# Binding a Corynebacterium DUF5318 protein, edit by edit

A phenylalanine on one helix of the target, a DUF5318 domain-containing protein from Corynebacterium, sits at the heart of this binding site. A second phenylalanine lies beside it, and a nearby loop carries arginines. The binder is an 86-residue helical miniprotein.

Target sequence: MAYRNEVSYEWERAQHLRELRAGKLGPEEVCDADFFLRAAAEHHGVDMHKPCPVCGEEMRLTRWVYGDALKRRAGSARSEAEIAEIAAEGIEFTVHFVEVCPACRWNHLLRAATVYALG

Starting binder: SRELRRQAKELLAEVARYLREEEGIDISALRRMNKDEFLPAFVYGAFDVFDMEEMAILQEAYNEVGDDEGFFELLQELLAEIEEEQ

Here is the predicted structure of the unmutated complex.
């Protein structure tokens, strides 16, 4: 499988962290990972080996799939292998990459990309 | 709310059926699980059977109880009701 049309959200992430340091955002506004996001991080995520920008604990990367052709699978968390299997069906879809801190519930979208199968 | 609870109960019944049929875990075994056993099993089943709208219903039910312990207690209460109705 391959990615195209990649969009980075690193600028938005940096802005939110600046606002947090400046006191314009409270921790409760950015450390709000809900139950199913935290569960996805545990069960469908992978270790990022990247410290949480808020609490310093190790984060997990989650992958979320979207697209009309996915039908009921849209909005679900998937492993890289599962995403490759879906792409192999000939379906083109979007993946969102979201970092999650299981310790403090920090979470942020990092990038979005279109996934397709290599022919 | 009462409607949200009813919806969550219906969705929990679907996960319980899935876990029985696909993993061999019957409802009585689910009821004996503690929080750290039950919530992972429930989540595993939910991600396999539900779409985005159904997951949002479950998330809203979670938000009403406010934490993992309360959600576990709610789901176990609902599971007992489902078992009794069988």
């Amino acid at each position: 499988m391959a990615y195209r049309n990649e969009v980075s959200y690193e600028w938005e992430r940096a802005q939110h962290l600046r606002e947090l340091r400046a006191g314009k955002l409270g921790p409760e506004e950015v450390c709000d990972a809900d139950f199913f996001l935290r569960a996805a991080a545990e069960h469908h995520g992978v270790d990022m080996h990247k410290p949480c920008p808020v609490c310093g604990e190790e984060m997990r990367l989650t992958r979320w799939v979207y697209g009309d052709a996915l039908k009921r699978r849209a909005g679900s968390a998937r492993s890289e292998a599962e995403i490759a299997e879906i792409a192999a069906e000939g379906i083109e879809f979007t993946v969102h990459f979201v970092e999650v801190c299981p310790a403090c519930r920090w979470n942020h979208l990092l990038r979005a990309a279109t996934v397709y199968a290599l022919g | 709310s009462r409607e949200l609870r009813r919806q969550a109960k219906e969705l929990l019944a679907e996960v319980a059926r899935y876990l029985r049929e696909e993993e061999g875990i019957d409802i009585s075994a689910l009821r004996r699980m503690n929080k750290d056993e039950f919530l992972p099993a429930f989540v595993y089943g939910a991600f396999d059977v539900f779409d985005m709208e159904e997951m949002a219903i479950l998330q809203e039910a979670y938000n009403e109880v406010g934490d993992d312990e309360g959600f576990f207690e709610l789901l176990q209460e609902l599971l007992a009701e489902i078992e009794e109705e069988q």

That central residue, target F36, is surrounded by binder F42 and F47 from helix 3 and M55, L58 and Q59 from helix 4. Binder L39, V43, Y62, D68 and F71 gather around target F35, while binder V49, D51 and E54 engage target R72.

All structures and binding effects here are computed, not measured, with each verdict reflecting how a predicted interface is rated. Each mutant is made from, and compared with, the best design so far, called the template. Edits always name binder residues.

## E54H and F71V

Q: What verdict would you give E54H with F71V?

A: Unfavourable; predicted binding goes down. In the template, E54 on helix 4 forms a salt bridge with target R72, and F71 on helix 5 rests against target F35. The mutant cannot be placed reliably, but losing a negative charge and an aromatic ring could weaken both contacts. The template stays.

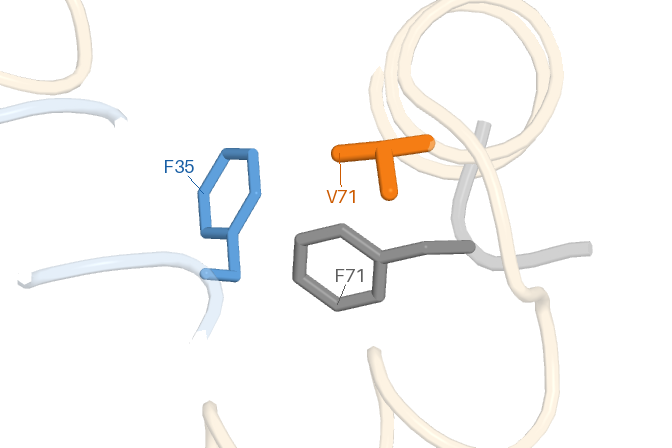
F71V beside target F35, with the old side chain in gray, the new one in orange and the target in blue. Throughout, dashed lines are the polar contacts of just the one model drawn; the text counts only contacts that most of the models share.

## D51N and M52F

Q: With D51N and M52F, is binding tightened or loosened?

A: Seemingly neither, according to the prediction. Loop residue D51 pairs with target R72, and M52 on helix 4 lies against target G75. The edits remove a charge and add bulk, but without a dependable pose the contacts cannot explain the tie. Neither is kept.

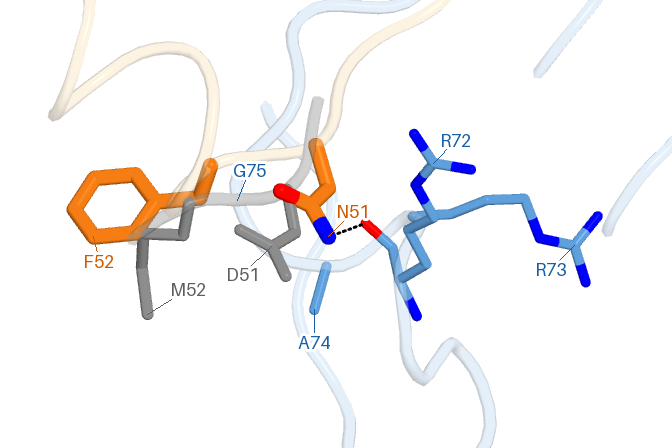
M52F and D51N near target R72, R73, A74 and G75.

## P40G and F50L

Q: Is the interaction likely to be reinforced by P40G and F50L?

A: Yes, the predicted gain is large, and both enter the template. Before and after, position 40 on helix 3 only grazes target H43, as loop position 50 does target R72, so contacts offer little explanation. Removing proline may relax the helix, or leucine may suit the loop better.

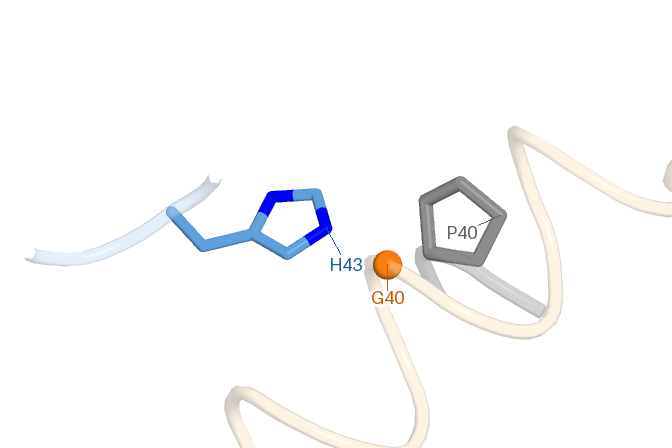
P40G beside target H43.

## L50Q

Q: What is your call on L50Q: keep, cut, or indifferent?

A: Cut; predicted binding worsens sharply. L50 hardly reaches target R72, yet glutamine here leaves the binder without a reliable pose. The nonpolar leucine may be supporting the binder's own loop.

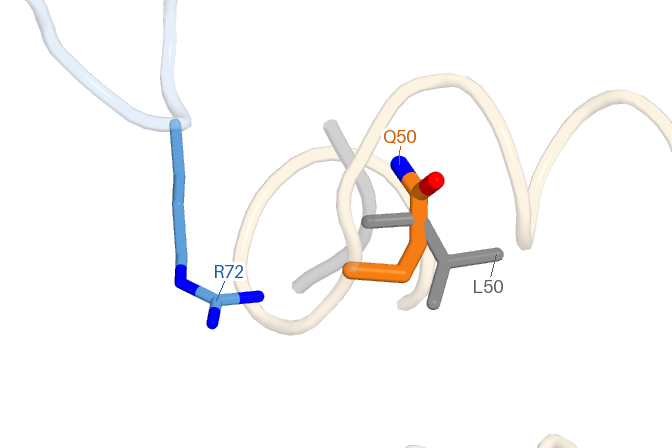
L50Q beside target R72.

## E14W and V43I

Q: How does the mutant with E14W and V43I bind compared with the template?

A: It is predicted to bind about as well, and the template stands. On helix 1, E14W gives up a salt bridge to target R72 and finds no lasting replacement. On helix 3, isoleucine keeps valine's contacts with target F35 and A39 and adds F36 and H44. Loss and gain may cancel.

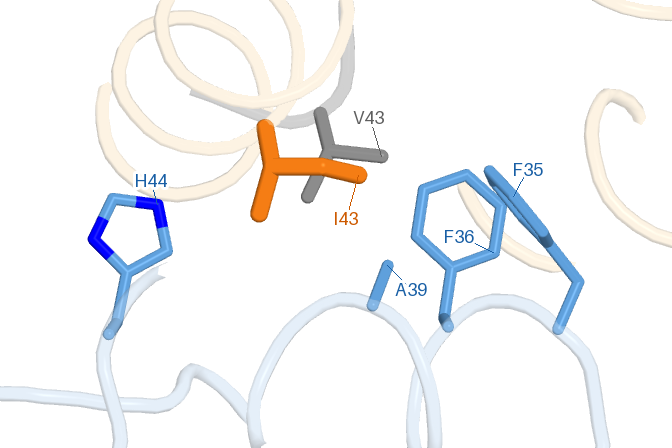
V43I among target F35, F36, A39 and H44.

## F42G and L50Y

Q: How would you judge F42G with L50Y?

A: Very unfavourable; predicted binding drops steeply, and both are discarded. Glycine removes the ring that meets target F36, while tyrosine puts a bulkier, more polar group in the loop near target R72. No trustworthy pose emerges, and either edit could be responsible.

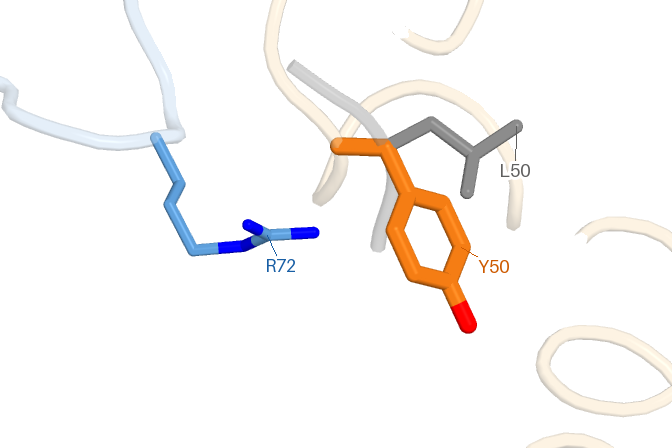
L50Y near target R72, with the mutant laid onto the template's pose.

## A46V and M55R

Q: Do A46V and M55R tighten or loosen binding?

A: They tighten it, by the look of the model, and both join the template. On helix 3, valine packs against target F36, which alanine scarcely reaches. R55 trades methionine's contact with F36 for a hydrogen bond to the backbone of target G75 and packing on S76. The edits may be complementary, one covering the ring as the other turns to the loop.

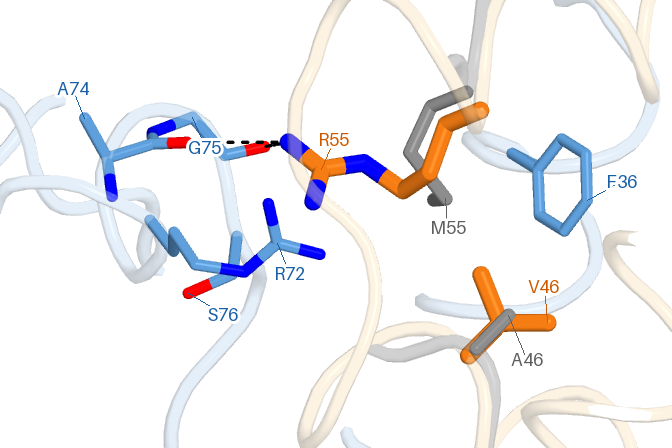
M55R and A46V with target F36, R72, A74, G75 and S76.

## M52G and R55P

Q: Are M52G and R55P likely to reinforce the interaction?

A: No, it is predicted to be badly undermined, so neither is kept. In the template, M52 and R55 cover the target loop from A74 to S76. The mutant's placement is uncertain, but both long side chains are gone, and glycine and proline may also destabilize helix 4.

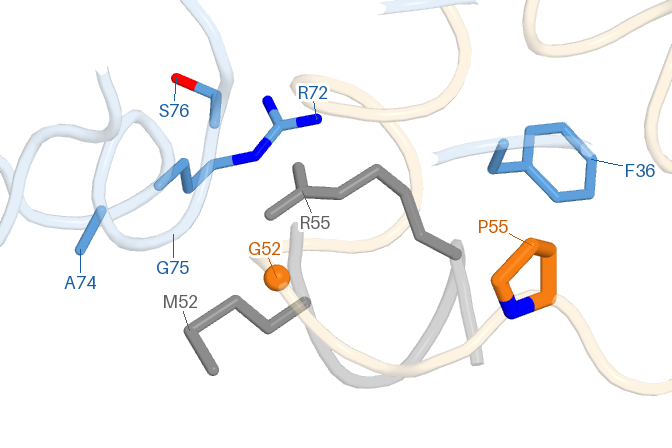
R55P and M52G with target F36, R72, A74, G75 and S76.

## G40L and Q59I

Q: Keep, cut, or indifferent: where do G40L and Q59I fall?

A: Cut; modelled binding worsens. L40 gains packing on target H43. I59 still meets target D34 and F36, but its side chain cannot make glutamine's hydrogen bonds to the backbone of F35 and F36, a plausible cost. Binder D51 and M52 also lose their packing on target R72 and A74, respectively.

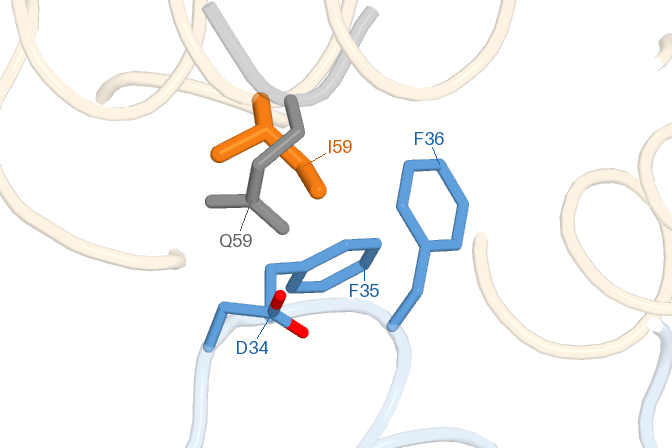
Q59I beside target D34, F35 and F36.

## R55Q and L74F

Q: How does binding with R55Q and L74F compare with the template's?

A: It is predicted to be weaker, and the template stays. The shorter Q55 loses arginine's hold on target G75 and S76, and binder F47 loses its contacts with target S76, A77 and R78. Position 74 on helix 5 has no consistent target contact either way, so suspicion falls on R55Q, though L74F could affect the fold.

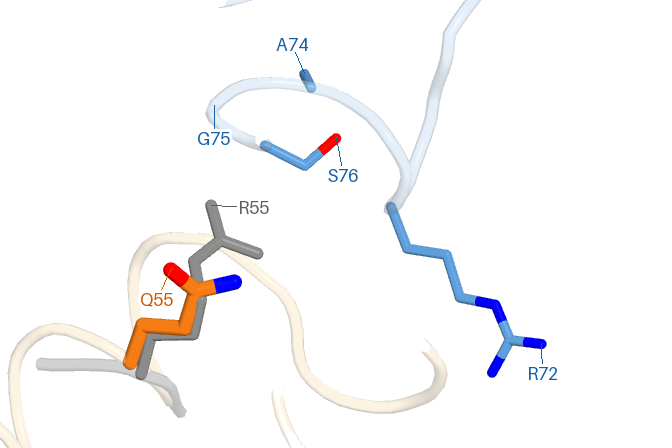
R55Q near target R72, A74, G75 and S76.

## L50Q on the template carrying V46 and R55

Q: What verdict does L50Q earn in this setting?

A: Strongly unfavourable; predicted binding again falls far, and leucine stays. Q50 merely brushes target R72, R73, A74 and S76, while binder D48 loses a salt bridge to target R78. This fits the idea that leucine positions its neighbours.

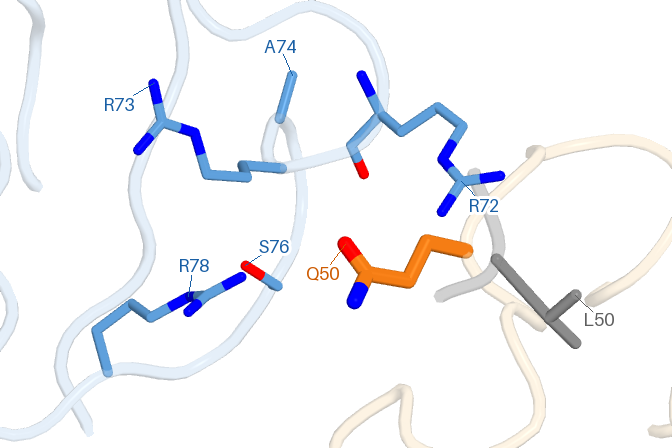
L50Q with target R72, R73, A74, S76 and R78.

## D48Q

Q: With D48Q, is binding tightened or loosened?

A: Tightened greatly, going by the prediction, and Q48 enters the template. On helix 3, aspartate pairs with target R78 but sits close to the negative E82. Neutral glutamine hydrogen-bonds to both, probably relieving repulsion. Elsewhere, the backbone of binder G40 gains a hydrogen bond to target H44, although binder L39 leaves target F35, and binder D36 and D68 approach the like-charged target E42.

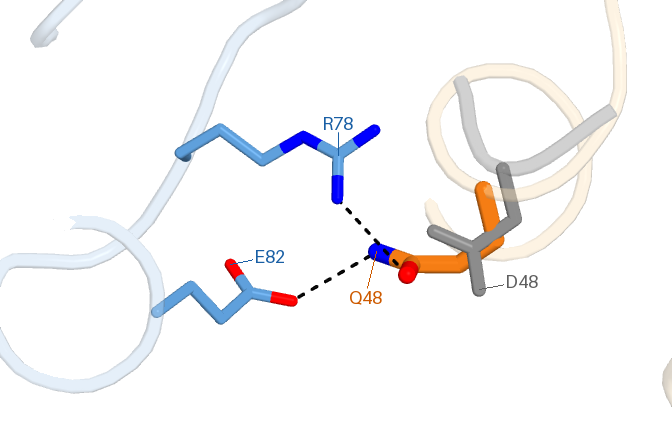
D48Q beside target R78 and E82.

## L39K and F47S

Q: Is the interaction likely to be reinforced by L39K and F47S?

A: No, it is expected to be severely undermined, and both are dropped. K39 exchanges leucine's contact with target H43 for packing on F35 and a salt bridge to E42. S47 keeps a backbone hydrogen bond to target R78 but loses the ring's packing on F36, A40, W64, S76 and A77. Binder G40 also lets go of target H44, and binder V43 of target F35 and F36, suggesting that helix 3 shifts.

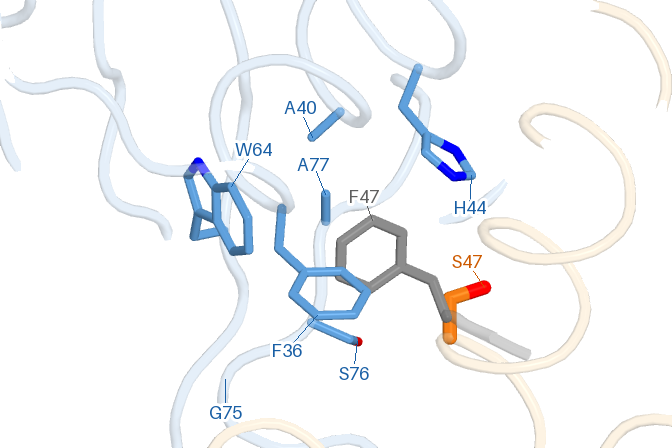
F47S with target F36, A40, H44, W64, G75, S76 and A77.

## F47S alone

Q: What is your call on F47S by itself: keep, cut, or indifferent?

A: Indifferent; predicted binding is about flat, and the template retains F47. The ring's packing vanishes, but the backbone bond to target R78 survives. In possible compensation, binder V43 reaches target A40, and binder R55 moves from target A74 and S76 onto F36. The previous loss therefore seems to come from L39K, alone or in combination with serine.

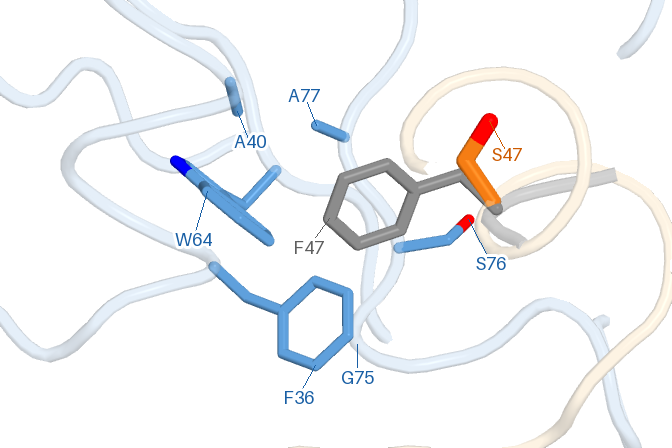
F47S with target F36, A40, W64, G75, S76 and A77.

## D36Q and Q48N

Q: How does the mutant with D36Q and Q48N bind relative to the template?

A: More weakly, in the model, so neither is carried forward. On helix 3, D36Q removes a negative charge near target E42 and adds packing on H43, which looks helpful. However, N48 bonds only to target R78, perhaps being too short to reach E82 as well.

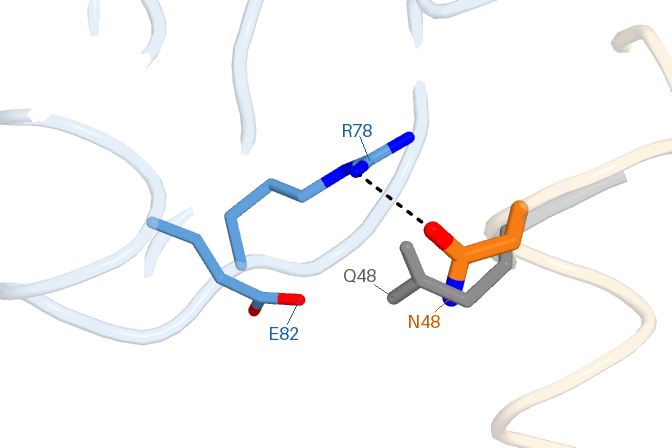
Q48N beside target R78 and E82.

## G40P and Y44A

Q: What verdict would you give G40P with Y44A?

A: Unfavourable; computed binding goes down, and the template holds. Proline touches target H43 but loses glycine's backbone bond to H44, while alanine gives up most of tyrosine's packing on that same H44. Binder R55 also slips from target A74 and S76. Either helix 3 edit may contribute.

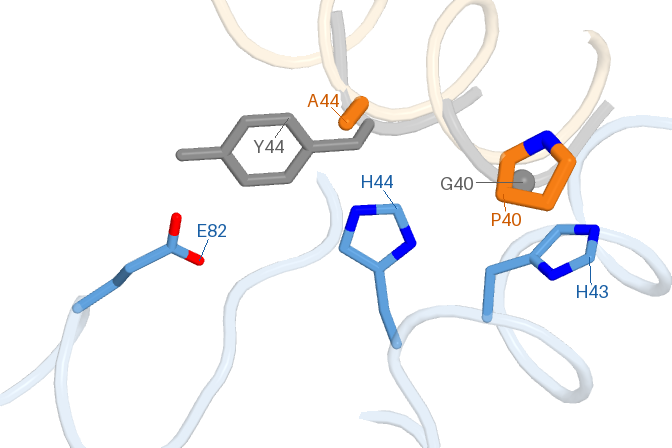
G40P and Y44A near target H43, H44 and E82.

## F47D and D51P

Q: Do F47D and D51P tighten or loosen binding?

A: Seemingly neither, as modelled, so the template is unchanged. D47 loses target F36, A40 and W64, but keeps S76, A77 and R78 and adds a hydrogen bond to the A77 backbone. P51 still leans on target R72, without the salt bridge. The new bond may offset some of these losses.

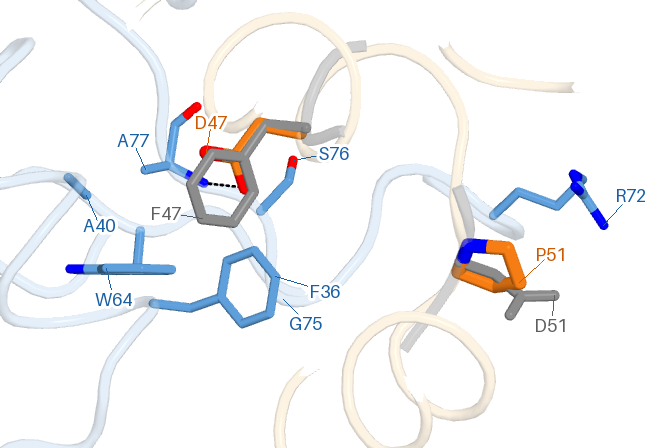
F47D and D51P with target F36, A40, W64, R72, G75, S76 and A77.

## V43Y and Q59S

Q: Are V43Y and Q59S likely to reinforce the interaction?

A: No, the predicted loss is large, and neither is kept. The bulky Y43 leaves target F35 and F36 for A40, H43 and H44, while binder G40 and Y44 lose hold of that H44. S59 bonds to target D34 in place of the F35 and F36 backbone. Both edits withdraw from the phenylalanine pair, and new packing on F35 by binder L39 and F42 apparently cannot compensate.

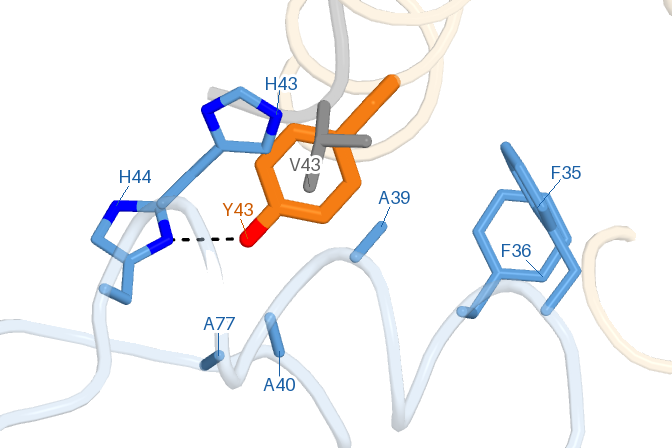
V43Y among target F35, F36, A39, A40, H43, H44 and A77.

## What this target wants from a binder

The best design overall carries P40G, A46V, D48Q, F50L and M55R. It is predicted to bind far better than the start, with a confidently modelled interface.

Final binder: SRELRRQAKELLAEVARYLREEEGIDISALRRMNKDEFLGAFVYGVFQVLDMEERAILQEAYNEVGDDEGFFELLQELLAEIEEEQ

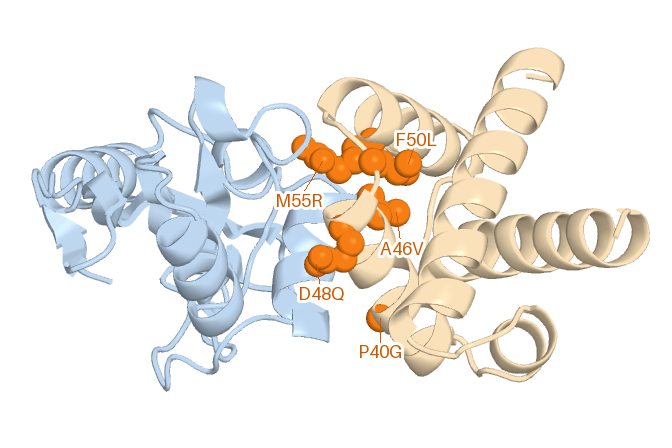
The final complex, with the target in pale blue, the binder in pale orange and side chains that differ from the start as orange spheres.

The predictions favour nonpolar cover for target F35 and F36, supplied by binder F42, V43, V46, L58, Y62 and F71, with Q59 bonding to the pair's backbone. Along the target loop they favour long side chains, M52 and R55. Most of this evidence comes from paired edits, so individual credit is uncertain.

The clearest preferences are neutral glutamine at binder position 48, spanning target R78 and E82, and leucine over glutamine at 50, despite its minimal contact. Glycine at 40 and tyrosine at 44 appear to suit target H44. Position 47 is tolerant for all its packing, with serine and aspartate both preserving its backbone bond.

The predictions argue against lysine at binder position 39 and aspartate at 48. More tentatively, they discourage a bulky ring at 43, shorter side chains at 48, 55 and 59, and glycine or proline in place of the helical contacts at 42, 52 and 55.